An isoleucine set in a helix marks the site examined here on ribosomal RNA small subunit methyltransferase E, from a Gammaproteobacteria bacterium. The binder is a nanobody (VHH). All structures are predictions, and each verdict on binding is computed from their interfaces, not measured.

Target: MHIPRLYTPQMITQGAELAISGQTAHHVAHVLRIHSGAAVQVFDGEGSEYHAIVKTIKRSEIILEIAEAIAVQPESSLDITLLQGITRNDRMDLILQKAVELGVNTIQPLWTQRSQTHLKGNRLEKRFNHWQGIVVSACEQCGRATIPQLATAINYSDWMNKQKTSGFRLLLQPNSKTGLGTLKKPDEEIQVLIGPEGGLNPDEEVLAIAAGFTGVNLGQRILRTETATLATLAGIQTLWGDFN

Starting nanobody: QVQLVESGGGLVQAGGSLRLSCAASGRTLSDYVMGWFRQAPGKEREIVGAISSDDGTTYYADSVRGRVTISRDYAQNTVYLQMNSLKPEDTAVYYCAAVDEDGVYPPGGGGNFRYWGQGTQVTVSS

Predicted complex (target, then binder):
Amino acid sequence: MHIPRLYTPQMITQGAELAISGQTAHHVAHVLRIHSGAAVQVFDGEGSEYHAIVKTIKRSEIILEIAEAIAVQPESSLDITLLQGITRNDRMDLILQKAVELGVNTIQPLWTQRSQTHLKGNRLEKRFNHWQGIVVSACEQCGRATIPQLATAINYSDWMNKQKTSGFRLLLQPNSKTGLGTLKKPDEEIQVLIGPEGGLNPDEEVLAIAAGFTGVNLGQRILRTETATLATLAGIQTLWGDFN
Amino acid sequence: QVQLVESGGGLVQAGGSLRLSCAASGRTLSDYVMGWFRQAPGKEREIVGAISSDDGTTYYADSVRGRVTISRDYAQNTVYLQMNSLKPEDTAVYYCAAVDEDGVYPPGGGGNFRYWGQGTQVTVSS
């Protein structure tokens, strides 16, 4: 028995009515085919979730009656930022969906030299909205009540040169002598850098190391970018997070 | 464990050249990515360029590309930053840094670098 989970950016108040419009309302009415009186769950993306009953379904709006709060599953104790070299659309969609499932807290897309398309203006905005929709949908599916942050795509060298953040910085690098599994658990934010298809160019790797990234390997075989991302995140959660 | 000492800074007129040196002691430079950084007054430290430990691959920031060259002298255990066509905007304290490529991440590196030099002042007059 599956009770739909619906995201809203609005404040949720127990005992109140909540109106949801736009794509969520359309999805409930036409894709999920949910009727008045049906049970749903609603979450705010900031860690709160409630039982709710669908009261009214209109063409572009649904009205929910908010019931009791739900005890949400806690987030992993880790603070993980994925720095992802932008890939082809279908692979990027998979990476985003699965990074959410693997407990990422922040995703920073980076335009690298080997990223095939560098979007600007309205095309960039449309791409960001598409990606944001994937992140939200993954949360609805996997049970996270906190939406990870998706940052606006930025040029790789701009991020590396002007970023003031400290953190435990990892570059996935097949030729590194350091295996991911040999590292000690950090007490700070974990920043994981994964290149696009074909990897980072040599000068981009030199820049990352100069910016304080430690190269680590995941065994001897060459991994595709999406495999590398998923394996690294799963490995980190297994070593230090909520998979152990 | 490696100690880095920069030298070669000074006052130079716009359009001139300087060669900065970074001499290492304690360990050989062969195991390190070497970086040159600079910090102008009131600004954040920024990378100027870097050179890999193994094949000599270099990176140069856009602001200096075409005007600087990083090289190594393994016999003297020294890395150099050759700067040409200097501009007043290049005025800064210049730092050399070494990053261990095999690095287990230890605390204490500037910008996550393990070892930093003390810096050398470059002043470019108009």

Numbering runs sequentially along each chain, without an antibody scheme. Below, residues numbered up to 126 are the binder's and all higher numbers are the target's.

The isoleucine, I209, meets binder V33 of CDR1 and V99 of CDR3. From CDR2, T57 rests against target P202, D203 and V206, while Y59 hydrogen-bonds to N161 and joins framework I47 against L207. Framework E44 forms a salt bridge with K164, and CDR3 also reaches T178 and G212. Each variant is made from, and compared with, the best design so far, called the parent.

## Variant 1: positions 107, 113 and 114

P107->S, F113->G and R114->I replace CDR3 residues that have no consistent contact with the target. Computed binding goes down sharply, and the nanobody cannot be placed reliably. Lost contacts do not explain this. Removing a rigid proline and an aromatic ring may instead disturb the loop's shape.

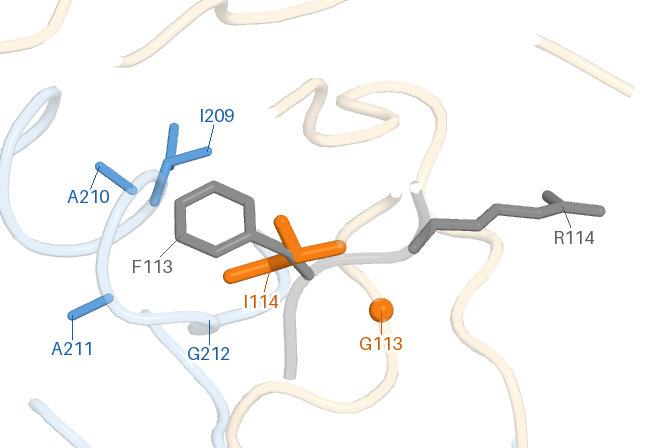
R114->I and F113->G, overlaid on the parent's pose near target I209 to G212, with old side chains gray, new ones orange and target residues blue. These views use one predicted model apiece and draw its polar contacts as dashes; the text follows the consensus of the predictions, so the two can differ.

## Variant 2: positions 59, 103 and 111

Y59->L removes the CDR2 tyrosine that engages N161 and L207. G103->F and G111->E add side chains where CDR3 grazes T214 and G212, respectively. The result is a much poorer predicted binder, with no dependable binding geometry. Leucine has less reach than tyrosine, and either new CDR3 side chain could crowd the interface.

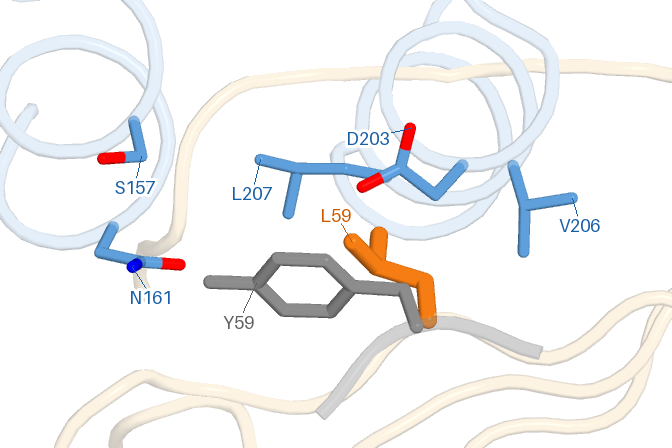
Y59->L, overlaid on the parent's pose beside target N161, D203 and L207.

## Variant 3: positions 32, 55 and 114

Y32->F in CDR1, D55->G in CDR2 and R114->L in CDR3 all alter residues without a lasting target contact. Together they give a predicted gain, and this variant becomes the parent. F32 and G55 stay clear of the target, but L114 brushes A210, and V99 now also rests against that alanine. Leucine plausibly suits this nonpolar spot better than charged arginine, although no replacement is tested alone.

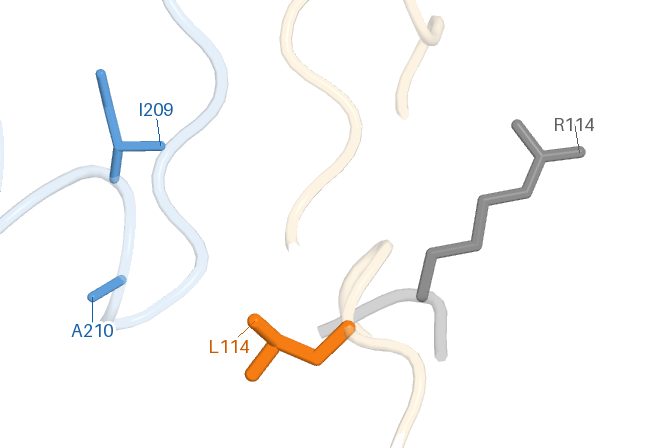
R114->L near target I209 and A210.

## Variant 4: positions 105, 106 and 114

Within CDR3, Y105->G removes a ring lying against F168 and T214, P106->A changes a residue with no regular contact, and L114->F enlarges the one that brushes A210. Computed binding goes up, so these replacements are carried forward in a new parent.

Neither G105 nor A106 holds a contact, but F114 covers A210 and G212. Framework I47 gains A210 and A211, while V99 loses A210. Alanine and glycine leave room for a flat ring to approach the target backbone, which may outweigh the loss of Y105.

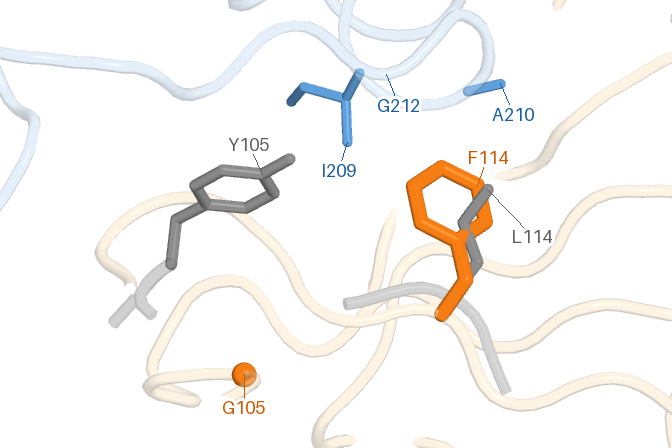
Y105->G and L114->F near target I209, A210 and G212, with the parent overlaid on the new pose.

## Variant 5: positions 57, 58 and 109

T57->M replaces the threonine seated against P202, D203 and V206. T58->H and G109->I change residues that skim D203 and the F168/K184 region, respectively. The combination is predicted to be strongly deleterious. H58 and I109 keep the same faint contacts, whereas M57 retains only P202. A short, branched threonine probably fits this stretch of helix better than a long, flexible methionine.

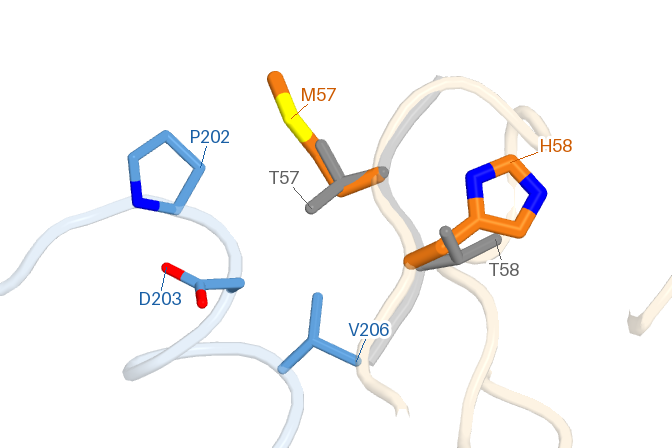
T57->M and T58->H beside target P202, D203 and V206.

## Variant 6: positions 107 and 108

P107->E and G108->P alter neighboring CDR3 residues, neither in sustained contact with the target. The pair is predicted to be neutral, and the parent is retained. E107 comes just within reach of K184 without forming a salt bridge, and P108 stays off the surface. This part of the loop appears to tolerate some change.

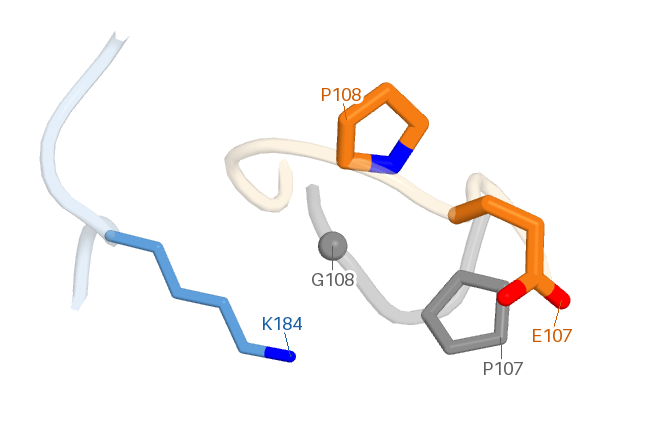
P107->E and G108->P near target K184.

## Variant 7: positions 101, 102 and 111

In the parent's CDR3, E101 leans against I209, D102 forms a salt bridge with K177, and G111 grazes L183 and T214. The replacements are E101->L, D102->Y and G111->I. This variant scores far below the parent in predicted binding.

The nanobody adopts a different pose, with L101 against P202 and D203, I111 against V206 and I209, and Y102 disengaged. Exchanging both acids for bulky, uncharged residues may remove interactions that help orient the loop.

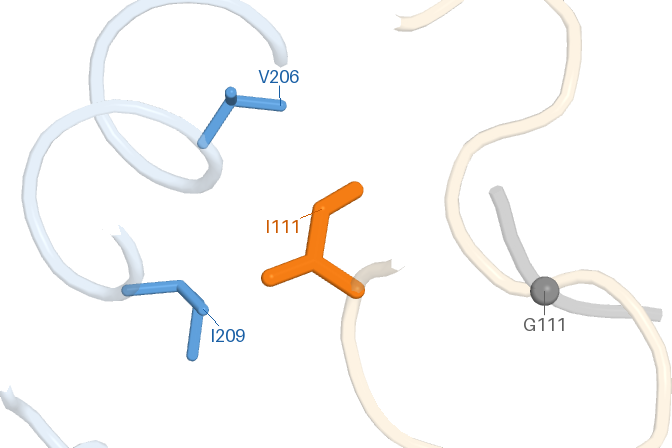
G111->I beside target V206 and I209, with the parent overlaid on the new pose.

## Variant 8: positions 59, 101 and 107

Y59->T shortens the side chain spanning N161 and L207, E101->R reverses the charge beside I209, and P107->Y adds a ring at a noncontacting position. A large predicted loss follows. T59 meets V206 and L207 but not N161, R101 keeps I209 and hydrogen-bonds to Q173, and Y107 brushes K184. Binder N112 loses its backbone hydrogen bond to T214. The new contacts apparently cannot offset a smaller residue at 59 and a loosened CDR3.

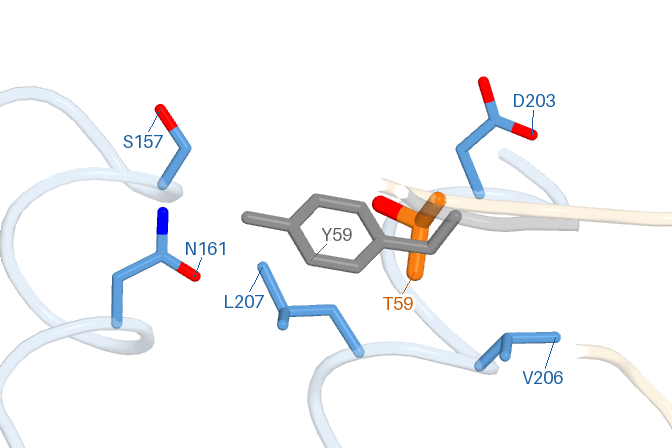
Y59->T among target N161, V206 and L207.

## Variant 9: positions 102, 109 and 111

D102->S removes the charge paired with K177. G109->S and G111->T add hydroxyl-bearing side chains where CDR3 lightly touches F168 and K184, and L183 and T214, respectively. Computed binding falls steeply. The nanobody sits differently, with S102 and T111 detached and S109 only skimming T214. Loss of the salt bridge is one possible cause, and reduced loop flexibility is another.

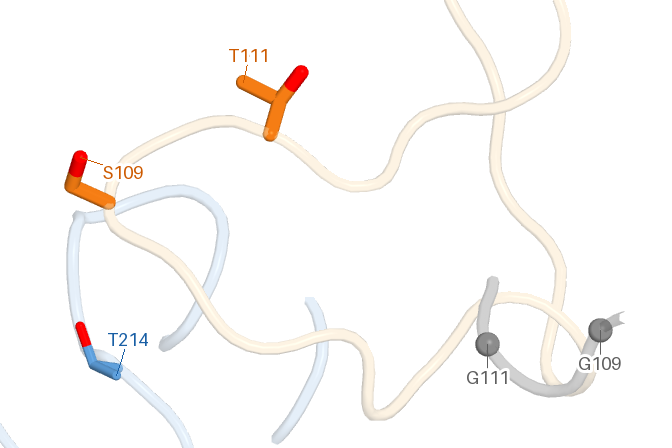
G109->S and G111->T near target T214, with the parent overlaid on the new pose.

## Variant 10: positions 50, 57 and 59

A50->G trims a CDR2 residue that grazes V206 and A210. T57->R and Y59->L replace the loop's main contacts, with P202, D203 and V206 and with N161 and L207. The set is predicted to be highly deleterious, leaving the nanobody's placement uncertain. Changing both contacts at once probably undoes the fit of CDR2 along the helix.

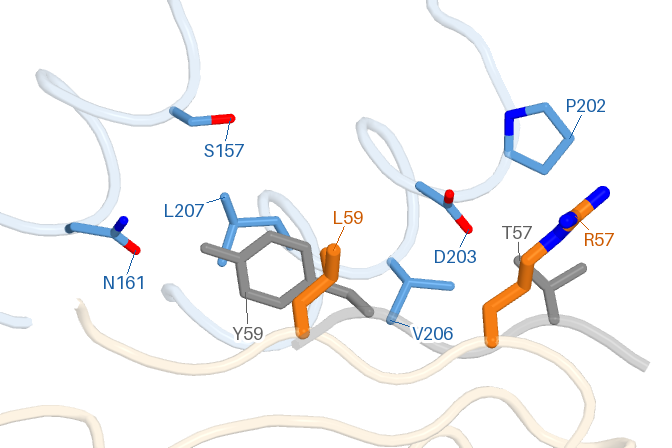
Y59->L and T57->R near target N161, P202, D203, V206 and L207.

## Variant 11: positions 51, 57 and 101

I51->M changes a CDR2 residue in slight contact with V206, T57->R lengthens the one against P202, D203 and V206, and E101->Y places a ring beside I209. The variant is a poorer predicted binder than its parent. M51 and Y101 preserve the earlier contacts. R57 keeps P202 and forms a salt bridge with E205, but gives up D203 and V206. An exposed ion pair may be worth less than threonine's close fit.

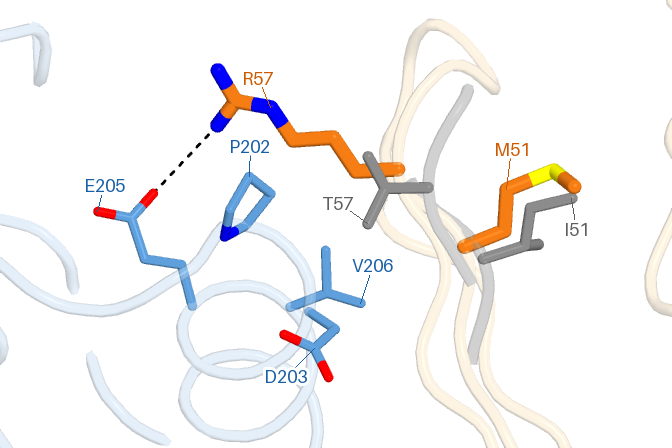
T57->R and I51->M beside target P202, D203, E205 and V206.

## Variant 12: positions 59, 99 and 102

Y59->R replaces the ring at N161 and L207, V99->G strips away a side chain touching I209, and D102->K reverses the charge facing K177. Computed binding goes down substantially, and no convincing pose emerges. Each replacement is a plausible liability, since two sacrifice nonpolar contact and the third would bring like charges together.

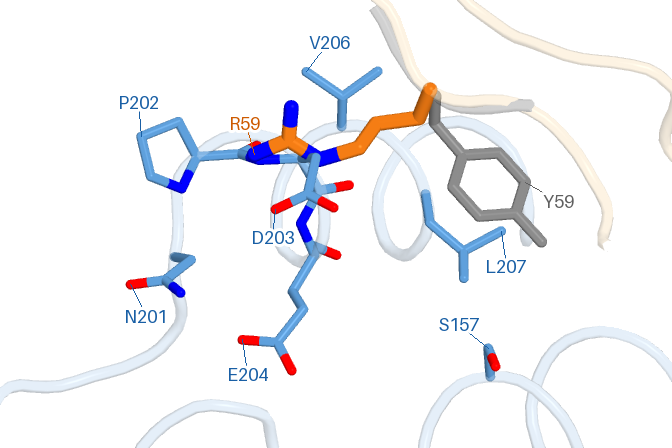
Y59->R, overlaid on the parent's pose near target D203, V206 and L207.

## Variant 13: positions 99 and 114

V99->K introduces a charge at the I209 contact, and F114->W enlarges the ring over A210 and G212. The predicted loss is severe, with no well-defined complex. Burying lysine against isoleucine would be costly, and tryptophan may be too large for its space, but the two effects cannot be separated.

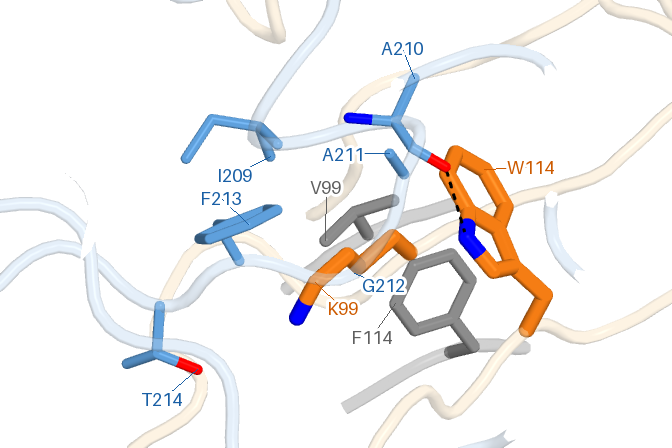
F114->W and V99->K beside target I209, A210 and G212.

## Variant 14: positions 51, 59 and 109

I51->T and G109->E put polar side chains at marginal contacts, the former with V206 and the latter with F168 and K184. Y59->L again replaces the partner of N161 and L207. Predicted binding scores well below the parent's, and the pose is unresolved. Every variant carrying L59 has behaved this way, suggesting that leucine is inadequate there, though it always comes with other replacements.

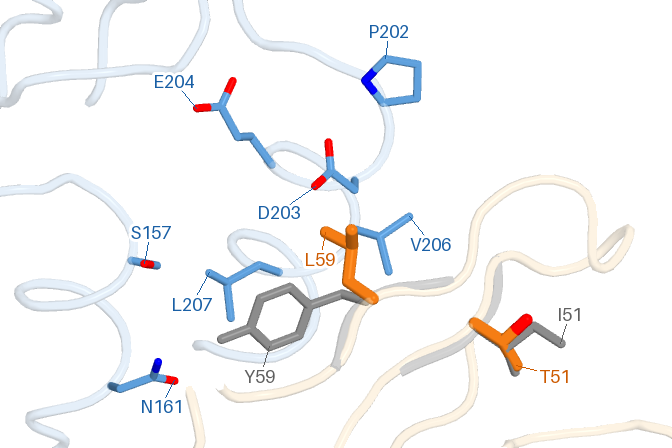
Y59->L and I51->T, overlaid on the parent's pose near target N161, V206 and L207.

## Variant 15: positions 50, 99 and 101

A50->I adds bulk where CDR2 skims V206 and A210, while V99->L and E101->Y enlarge residues that contact I209. This is a far poorer predicted binder, lacking a trustworthy pose. Because Y101 is accommodated in variant 11, crowding at 50 or 99 seems the likelier cause. Even a chemically conservative replacement can have the wrong shape.

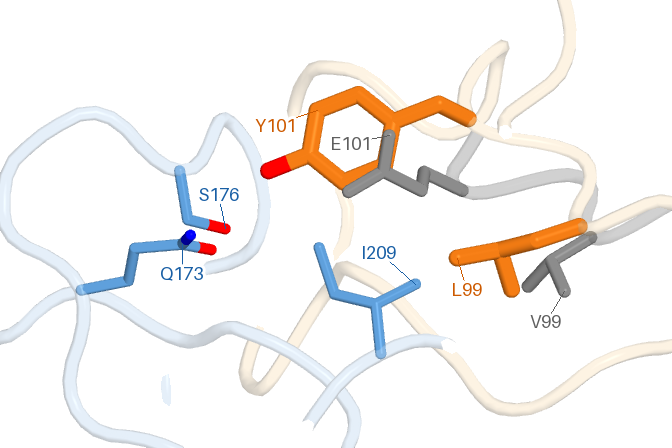
E101->Y and V99->L, overlaid on the parent's pose near target Q173, S176 and I209.

## Variant 16: positions 52, 59 and 114

S52->G trims a CDR2 residue grazing V206, Y59->N replaces the ring at N161 and L207, and F114->L replaces the ring at A210 and G212. Computed binding drops markedly.

The pose shifts, although G52 still grazes V206. N59 touches L207 and D203, hydrogen-bonding to the latter's side chain and backbone. L114 loses hold of the target, and binder I47 loses A210. New hydrogen bonds seem a poor exchange for the surface that the rings cover.

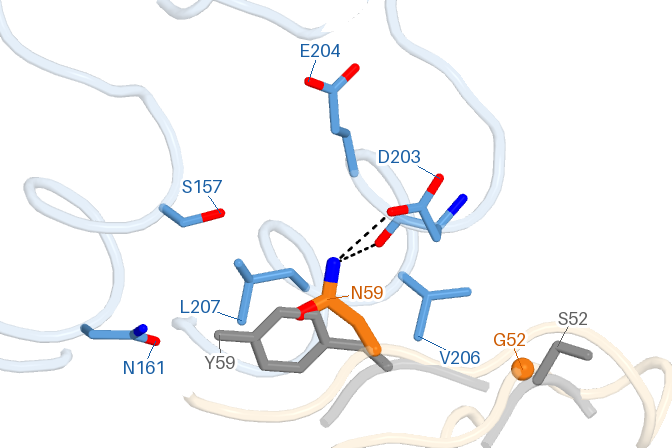
Y59->N and S52->G near target D203, V206 and L207.

## Variant 17: positions 59 and 111

Y59->W enlarges the ring that engages N161 and L207, and G111->V adds a branched side chain where CDR3 grazes L183 and T214. The pair is predicted to be beneficial, and both replacements are kept.

W59 lies against D203 and L207, and V111 reaches F168. The tyrosine's hydrogen bond disappears, but I47 gains a backbone hydrogen bond to N161. A broad aromatic face therefore seems to matter more at 59 than the hydroxyl does. Position 111 can also accept a side chain, although the gain cannot be assigned to either replacement alone.

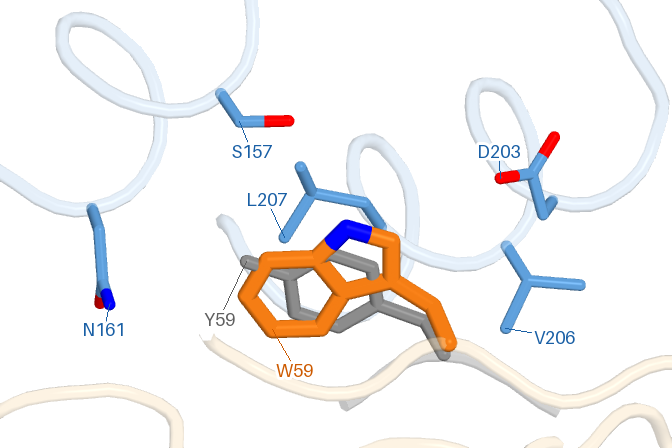
Y59->W among target N161, D203, V206 and L207.

## What the target asks of a binder

Variant 17 is the best design overall, with a confidently modelled interface and much stronger predicted binding than the starting nanobody. Relative to the start, it carries Y32->F, D55->G, Y59->W, Y105->G, P106->A, G111->V and R114->F.

Final nanobody: QVQLVESGGGLVQAGGSLRLSCAASGRTLSDFVMGWFRQAPGKEREIVGAISSDGGTTWYADSVRGRVTISRDYAQNTVYLQMNSLKPEDTAVYYCAAVDEDGVGAPGGGVNFFYWGQGTQVTVSS

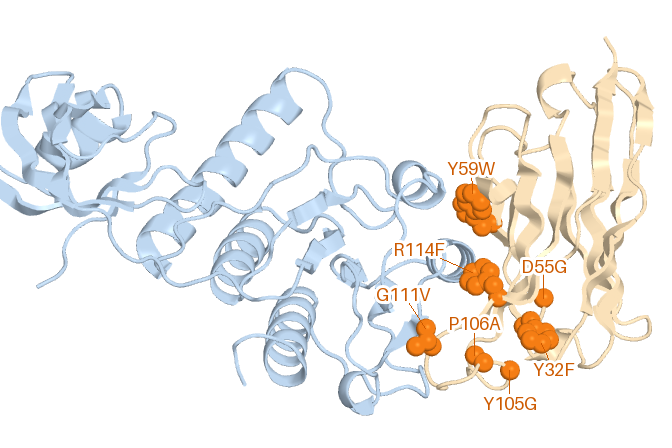
The whole final complex, with the target pale blue, the binder pale orange and side chains that differ from the start as orange spheres.

The predictions favor close, largely nonpolar coverage of the target from P202 to G212. On the binder, this means compact valines at 33 and 99 against I209, flanked by E101, a short threonine at 57 against P202, D203 and V206, and a large aromatic at 59 over D203 and L207. Phenylalanine at 114 suits the small A210 and G212, supported by framework F37 at A210 and I47 at A210 and A211. Around this core, V111 meets F168, E44 meets K164, I47 hydrogen-bonds to N161, and N112 hydrogen-bonds to the F213 backbone and to T214.

The predictions disfavor long side chains at 57, nonaromatic residues at 59, and glycine, lysine or leucine at 99. Replacing D102, or exchanging F114 for leucine or tryptophan, also accompanies predicted losses. These cautions come from combined replacements, but together they suggest that a new salt bridge or hydrogen bond is unlikely to compensate for a poorer fit along the helix.